Fitting a nanobody to a helical site on succinate dehydrogenase assembly factor 2

A helical surface that mixes hydrophobic side chains with lysines, glutamates and serines poses a double problem: a binder must cover the nonpolar groups while leaving the polar ones a partner or access to water. Here the surface belonged to mitochondrial succinate dehydrogenase assembly factor 2 from Strongyloididae, and the binder was a 117-residue nanobody. All structures and binding changes were computed from modelled interfaces, not measured.

Target sequence: MILLNTIKTIGASFSVVSKHNIYHTILKNAVSTDLKTKIIYKETDIQKQRARLYYQSKKRGILENDIIFGDFADEMLKSLSPKQLLEYDKIINGDTNEWDLFYYVTGRKEAPQEISKTSVFPIIKKFVSEKEGMNNCN

Starting nanobody: QVQLQESGGGLVQAGGSLRLSCKASGITVSDYTMTWYRQAPGKERELVALITNEGRILTVDSVKGRFTISRDNVQNTVYLEMNNLKPEDTAVYYCNAQSPDNDDEYWGQGTQVTVSS

Numbering runs sequentially along each chain and follows no antibody convention. At the start, the nanobody's CDR2 loop laid L50, T52 and L58 over a patch formed by target M76, I123 and F127, while its R56 paired with target E75 and E130. All three CDRs met target S79, and the framework reached target K117, P122, K126 and S129. Each mutant carried one swap made on the current lead, the best design up to that point.

1. T59D, in CDR2, was expected to strengthen the complex, and the mutant became the current lead. The backbone of T59 had hydrogen-bonded to target K126, whereas the aspartate held no steady contact, and a hydrogen bond from binder Q98 to target Q84 also disappeared. These losses did not explain the gain, although a longer-range attraction between the new carboxylate and the lysine may have contributed.

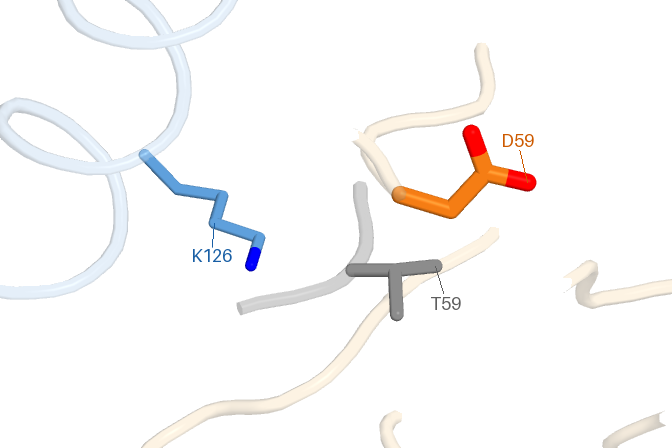
T59D beside target K126, with the old side chain in gray, the new one in orange and the target in blue. These views use one predicted model apiece and draw its polar contacts as dashes; the discussion ignores those that don't recur across predictions.

2. Q98H, in CDR3, was predicted to bind far more loosely than the current lead and was dropped. Glutamine had rested against target S81; histidine kept that contact, added target S79 and hydrogen-bonded to its backbone. The pose shifted, however. New contacts included a salt bridge from binder D59 to target K126, but binder L47 left target P122 and K126, and binder T52 left target S79. Accommodating the ring apparently cost more than it earned.

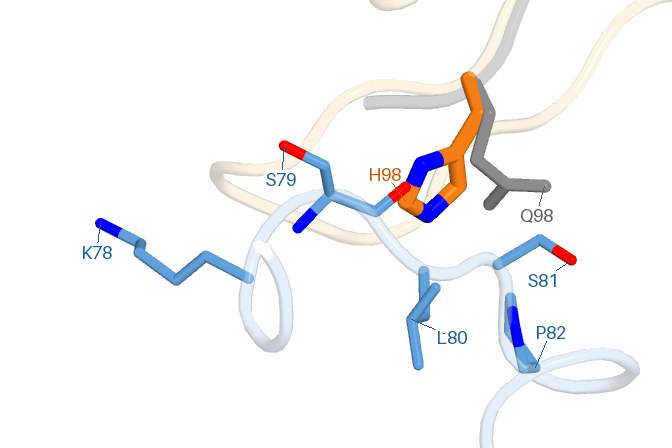
Q98H with target K78 through P82, the old binder laid onto the new pose.

3. Q98V, at the same CDR3 position, outperformed the current lead in predicted binding and was carried forward with T59D. Where glutamine had leaned on target S81, valine only grazed target S81 and Q84. A compact, branched residue may have steadied the loop or left its neighbours room to settle, since the gain came with less direct contact.

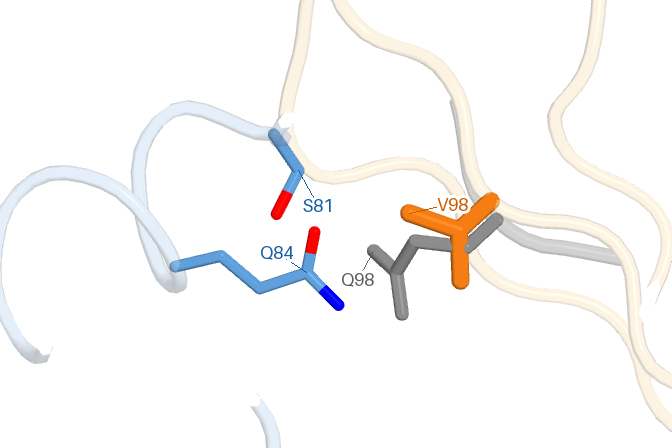
Q98V near target S81 and Q84.

4. S99T, applied to the next CDR3 residue, yielded a far looser predicted binder and was rejected. Serine had only brushed target S81 and P82, yet the threonine mutant could not be placed reliably on the target. With no trustworthy contacts to compare, the cause remained uncertain; the added methyl group may have disturbed the shape of the loop.

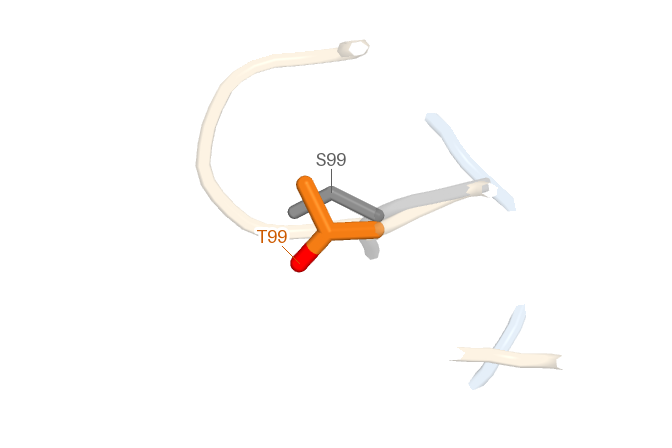
S99T, with the mutant laid onto the earlier design's pose.

5. N53D, in CDR2, was expected to strengthen the complex and joined T59D and Q98V in the current lead. Asparagine and aspartate both hydrogen-bonded to target S79, so the swap changed charge while preserving shape and partner. The carboxylate plausibly accepted a stronger hydrogen bond, or benefited from the positive charge of neighbouring target K78.

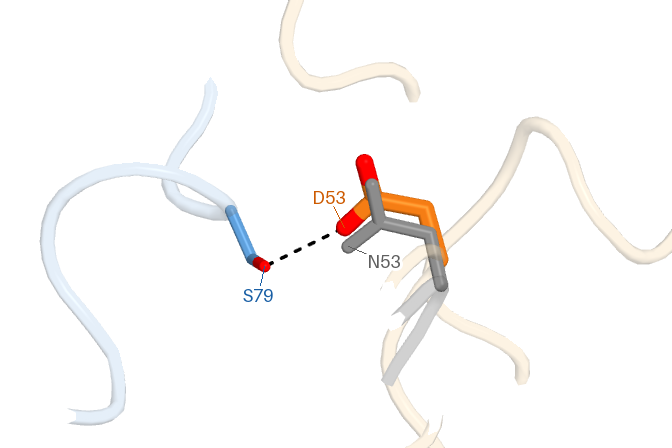
N53D beside target S79.

6. P100L, in CDR3, was computed to be far looser than the current lead, so proline stayed. It had sat against target S79 while its backbone hydrogen-bonded to target R50, and with leucine no dependable binding mode emerged. Proline's ring restricts the backbone, which may have held both interactions in register in a way that the larger, more flexible leucine could not.

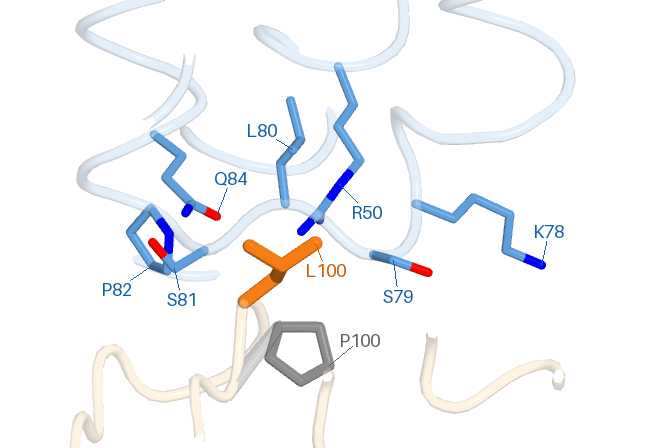
P100L laid onto the earlier design's pose, among target residues including R50, S79 and S81.

7. L58F, in CDR2, fell far short of the current lead in predicted binding and was discarded. Leucine had nestled among target M76, K126 and F127, spanning two helices, whereas the phenylalanine mutant had no convincing placement. Since both side chains are hydrophobic, the likely difficulty was fitting a broad, rigid ring into a space suited to leucine.

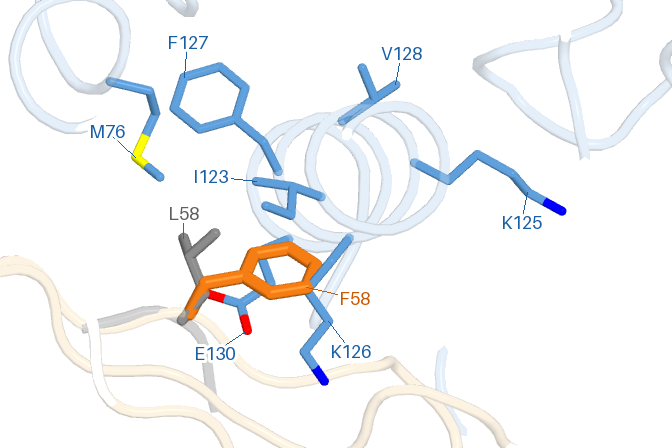
L58F laid onto the earlier design's pose, among target residues including M76, K126 and F127.

8. D59T, which restored the original CDR2 residue, yielded a far looser predicted binder and was not kept. Aspartate had by now come close to the like-charged target E130, which threonine merely skimmed. Although that apparent repulsion vanished, and binder V60 and V98 gained contact with target K126 and S81 respectively, binder L47 lost target P122 and K126. The backbone of binder V48 also lost its hydrogen bond to that lysine, suggesting that aspartate helped indirectly to seat the framework.

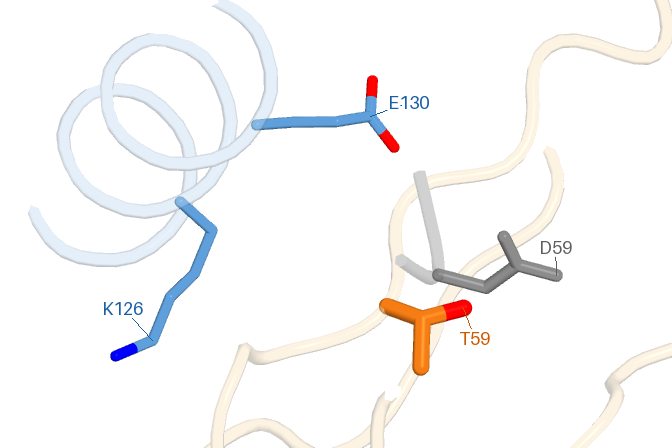
D59T near target K126 and E130.

9. D59S, at the same position, was expected to weaken the complex greatly, and aspartate was retained. Serine found no lasting partner. Binder T33 gained a hydrogen bond to the backbone of target S79, but the bond from binder V48 to target K126 was again lost. With both neutral hydroxyl residues trailing aspartate, negative charge seemed useful here despite the nearby target E130.

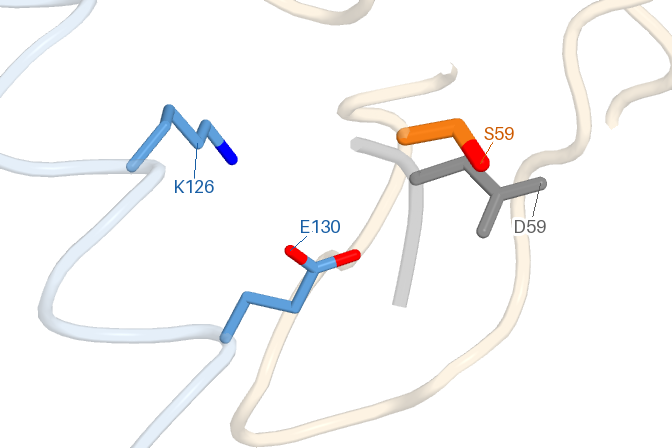
D59S near target K126 and E130.

10. L50F, in CDR2, was modelled as far looser than the current lead and was set aside. Leucine had lain against target I123, and phenylalanine reached both that residue and target M76. The broader contact did not explain the loss, though the ring may have crowded a patch already occupied by binder T52 and L58.

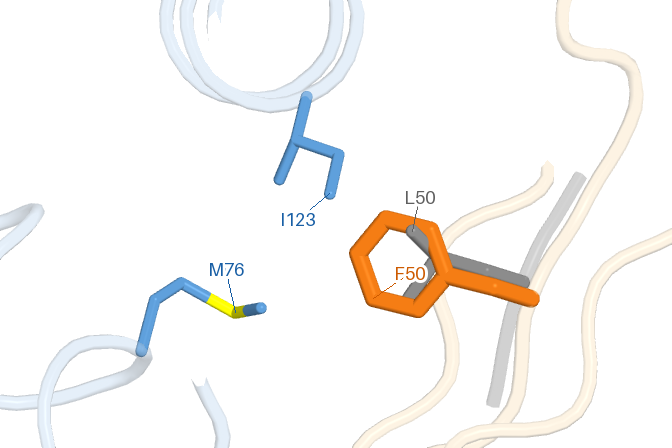
L50F beside target M76 and I123.

11. D103P, in CDR3, greatly underperformed the current lead in the prediction and was dropped. Aspartate had hydrogen-bonded to the backbone of target K83, while proline made only glancing contact with target K42 and P82. Binder V98 settled against target S81, but binder V48 and L58 lost their hold on target K126. Removing a polar anchor and constraining the loop probably disturbed the interface well beyond CDR3.

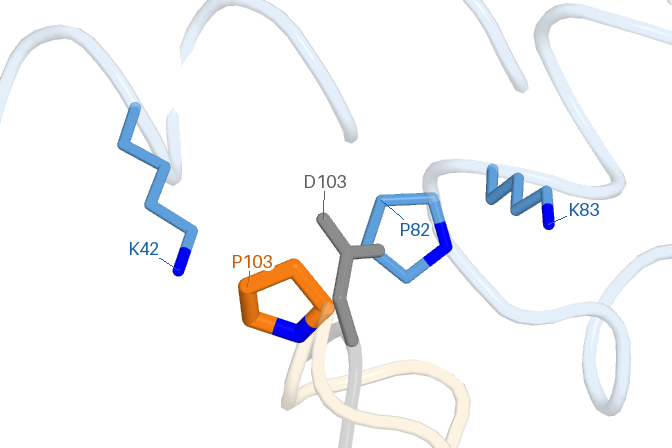
D103P with target K42, P82 and K83.

12. E54R, applied to CDR2, yielded a far looser predicted binder, leaving the current lead unchanged. Glutamate had lain along target K78 and formed a salt bridge with it. Arginine preserved the side-by-side contact but brought two positive charges together, so the penalty most likely came from exchanging attraction for repulsion.

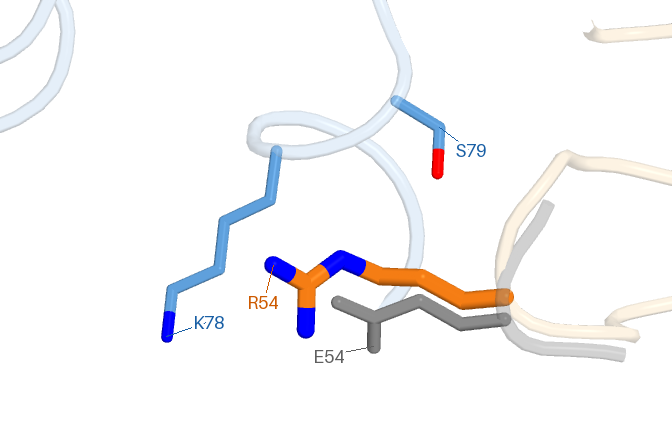
E54R beside target K78 and S79.

13. T33M, in CDR1, was expected to leave the strength of the complex about unchanged and was not adopted. Threonine had made only slight contact with target S79 in the current lead, and methionine lay more fully against it. Covering a small polar residue perhaps repaid no more than the cost of ordering a long, flexible side chain.

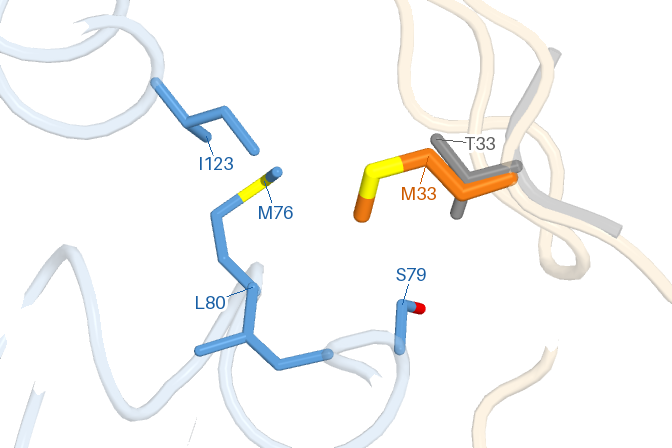
T33M with target M76, S79, L80 and I123.

14. E54K, in CDR2, was predicted to be far looser than the current lead and was rejected. The swap removed the carboxylate that had paired with target K78, and the mutant's position on the target was left uncertain. Its contacts could not be read, but the agreement with E54R supported a preference for negative charge opposite that lysine.

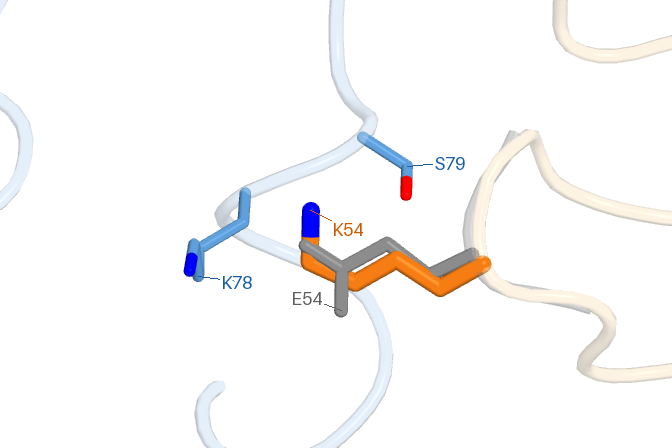
E54K laid onto the earlier design's pose, beside target K78 and S79.

15. T52A, also in CDR2, underperformed the current lead in modelled binding, and threonine stayed. It had fitted against target M76 and S79, whereas alanine scarcely reached the serine and no longer met the methionine. Trimming the side chain presumably left a gap at the edge of the hydrophobic patch.

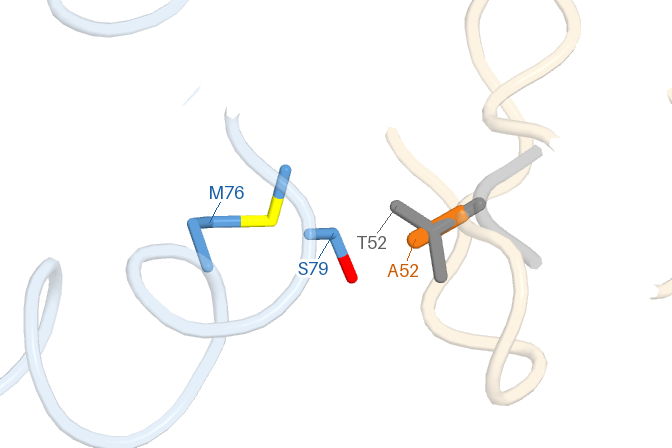
T52A beside target M76 and S79.

The best design overall was the fifth mutant, which combined T59D, Q98V and N53D. It was predicted to bind far better than the starting nanobody, and its interface was modelled with confidence.

Final nanobody: QVQLQESGGGLVQAGGSLRLSCKASGITVSDYTMTWYRQAPGKERELVALITDEGRILDVDSVKGRFTISRDNVQNTVYLEMNNLKPEDTAVYYCNAVSPDNDDEYWGQGTQVTVSS

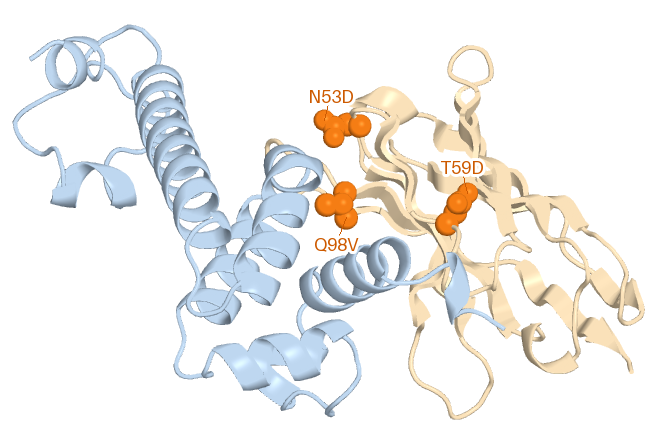
The whole final complex, with the target in pale blue, the binder in pale orange and the side chains changed by T59D, Q98V and N53D as orange spheres.

The predictions favored a binder whose CDR2 covered target M76, I123 and F127 with side chains of moderate size: leucine at 50 and 58, and threonine at 52. Around these they favored acidic residues, with binder D53 bonded to target S79, binder E54 paired with target K78, and binder D59 apparently acting indirectly. Binder R56 paired with target E75, and framework L47, V48 and V60 through S62 lined the target helix from P122 to E130, although none of these binder residues was varied.

In CDR3, the predictions favored compact valine at 98, serine at 99, proline at 100 against target R50 and S79, and aspartate at 103 for the backbone of target K83. They disfavored phenylalanine at binder positions 50 and 58, alanine at 52, positive charge at 54, neutral hydroxyl residues at 59 and histidine at 98, while a longer side chain at 33 offered no clear gain. Close fit and suitable charge appeared to matter more to this target than added contact.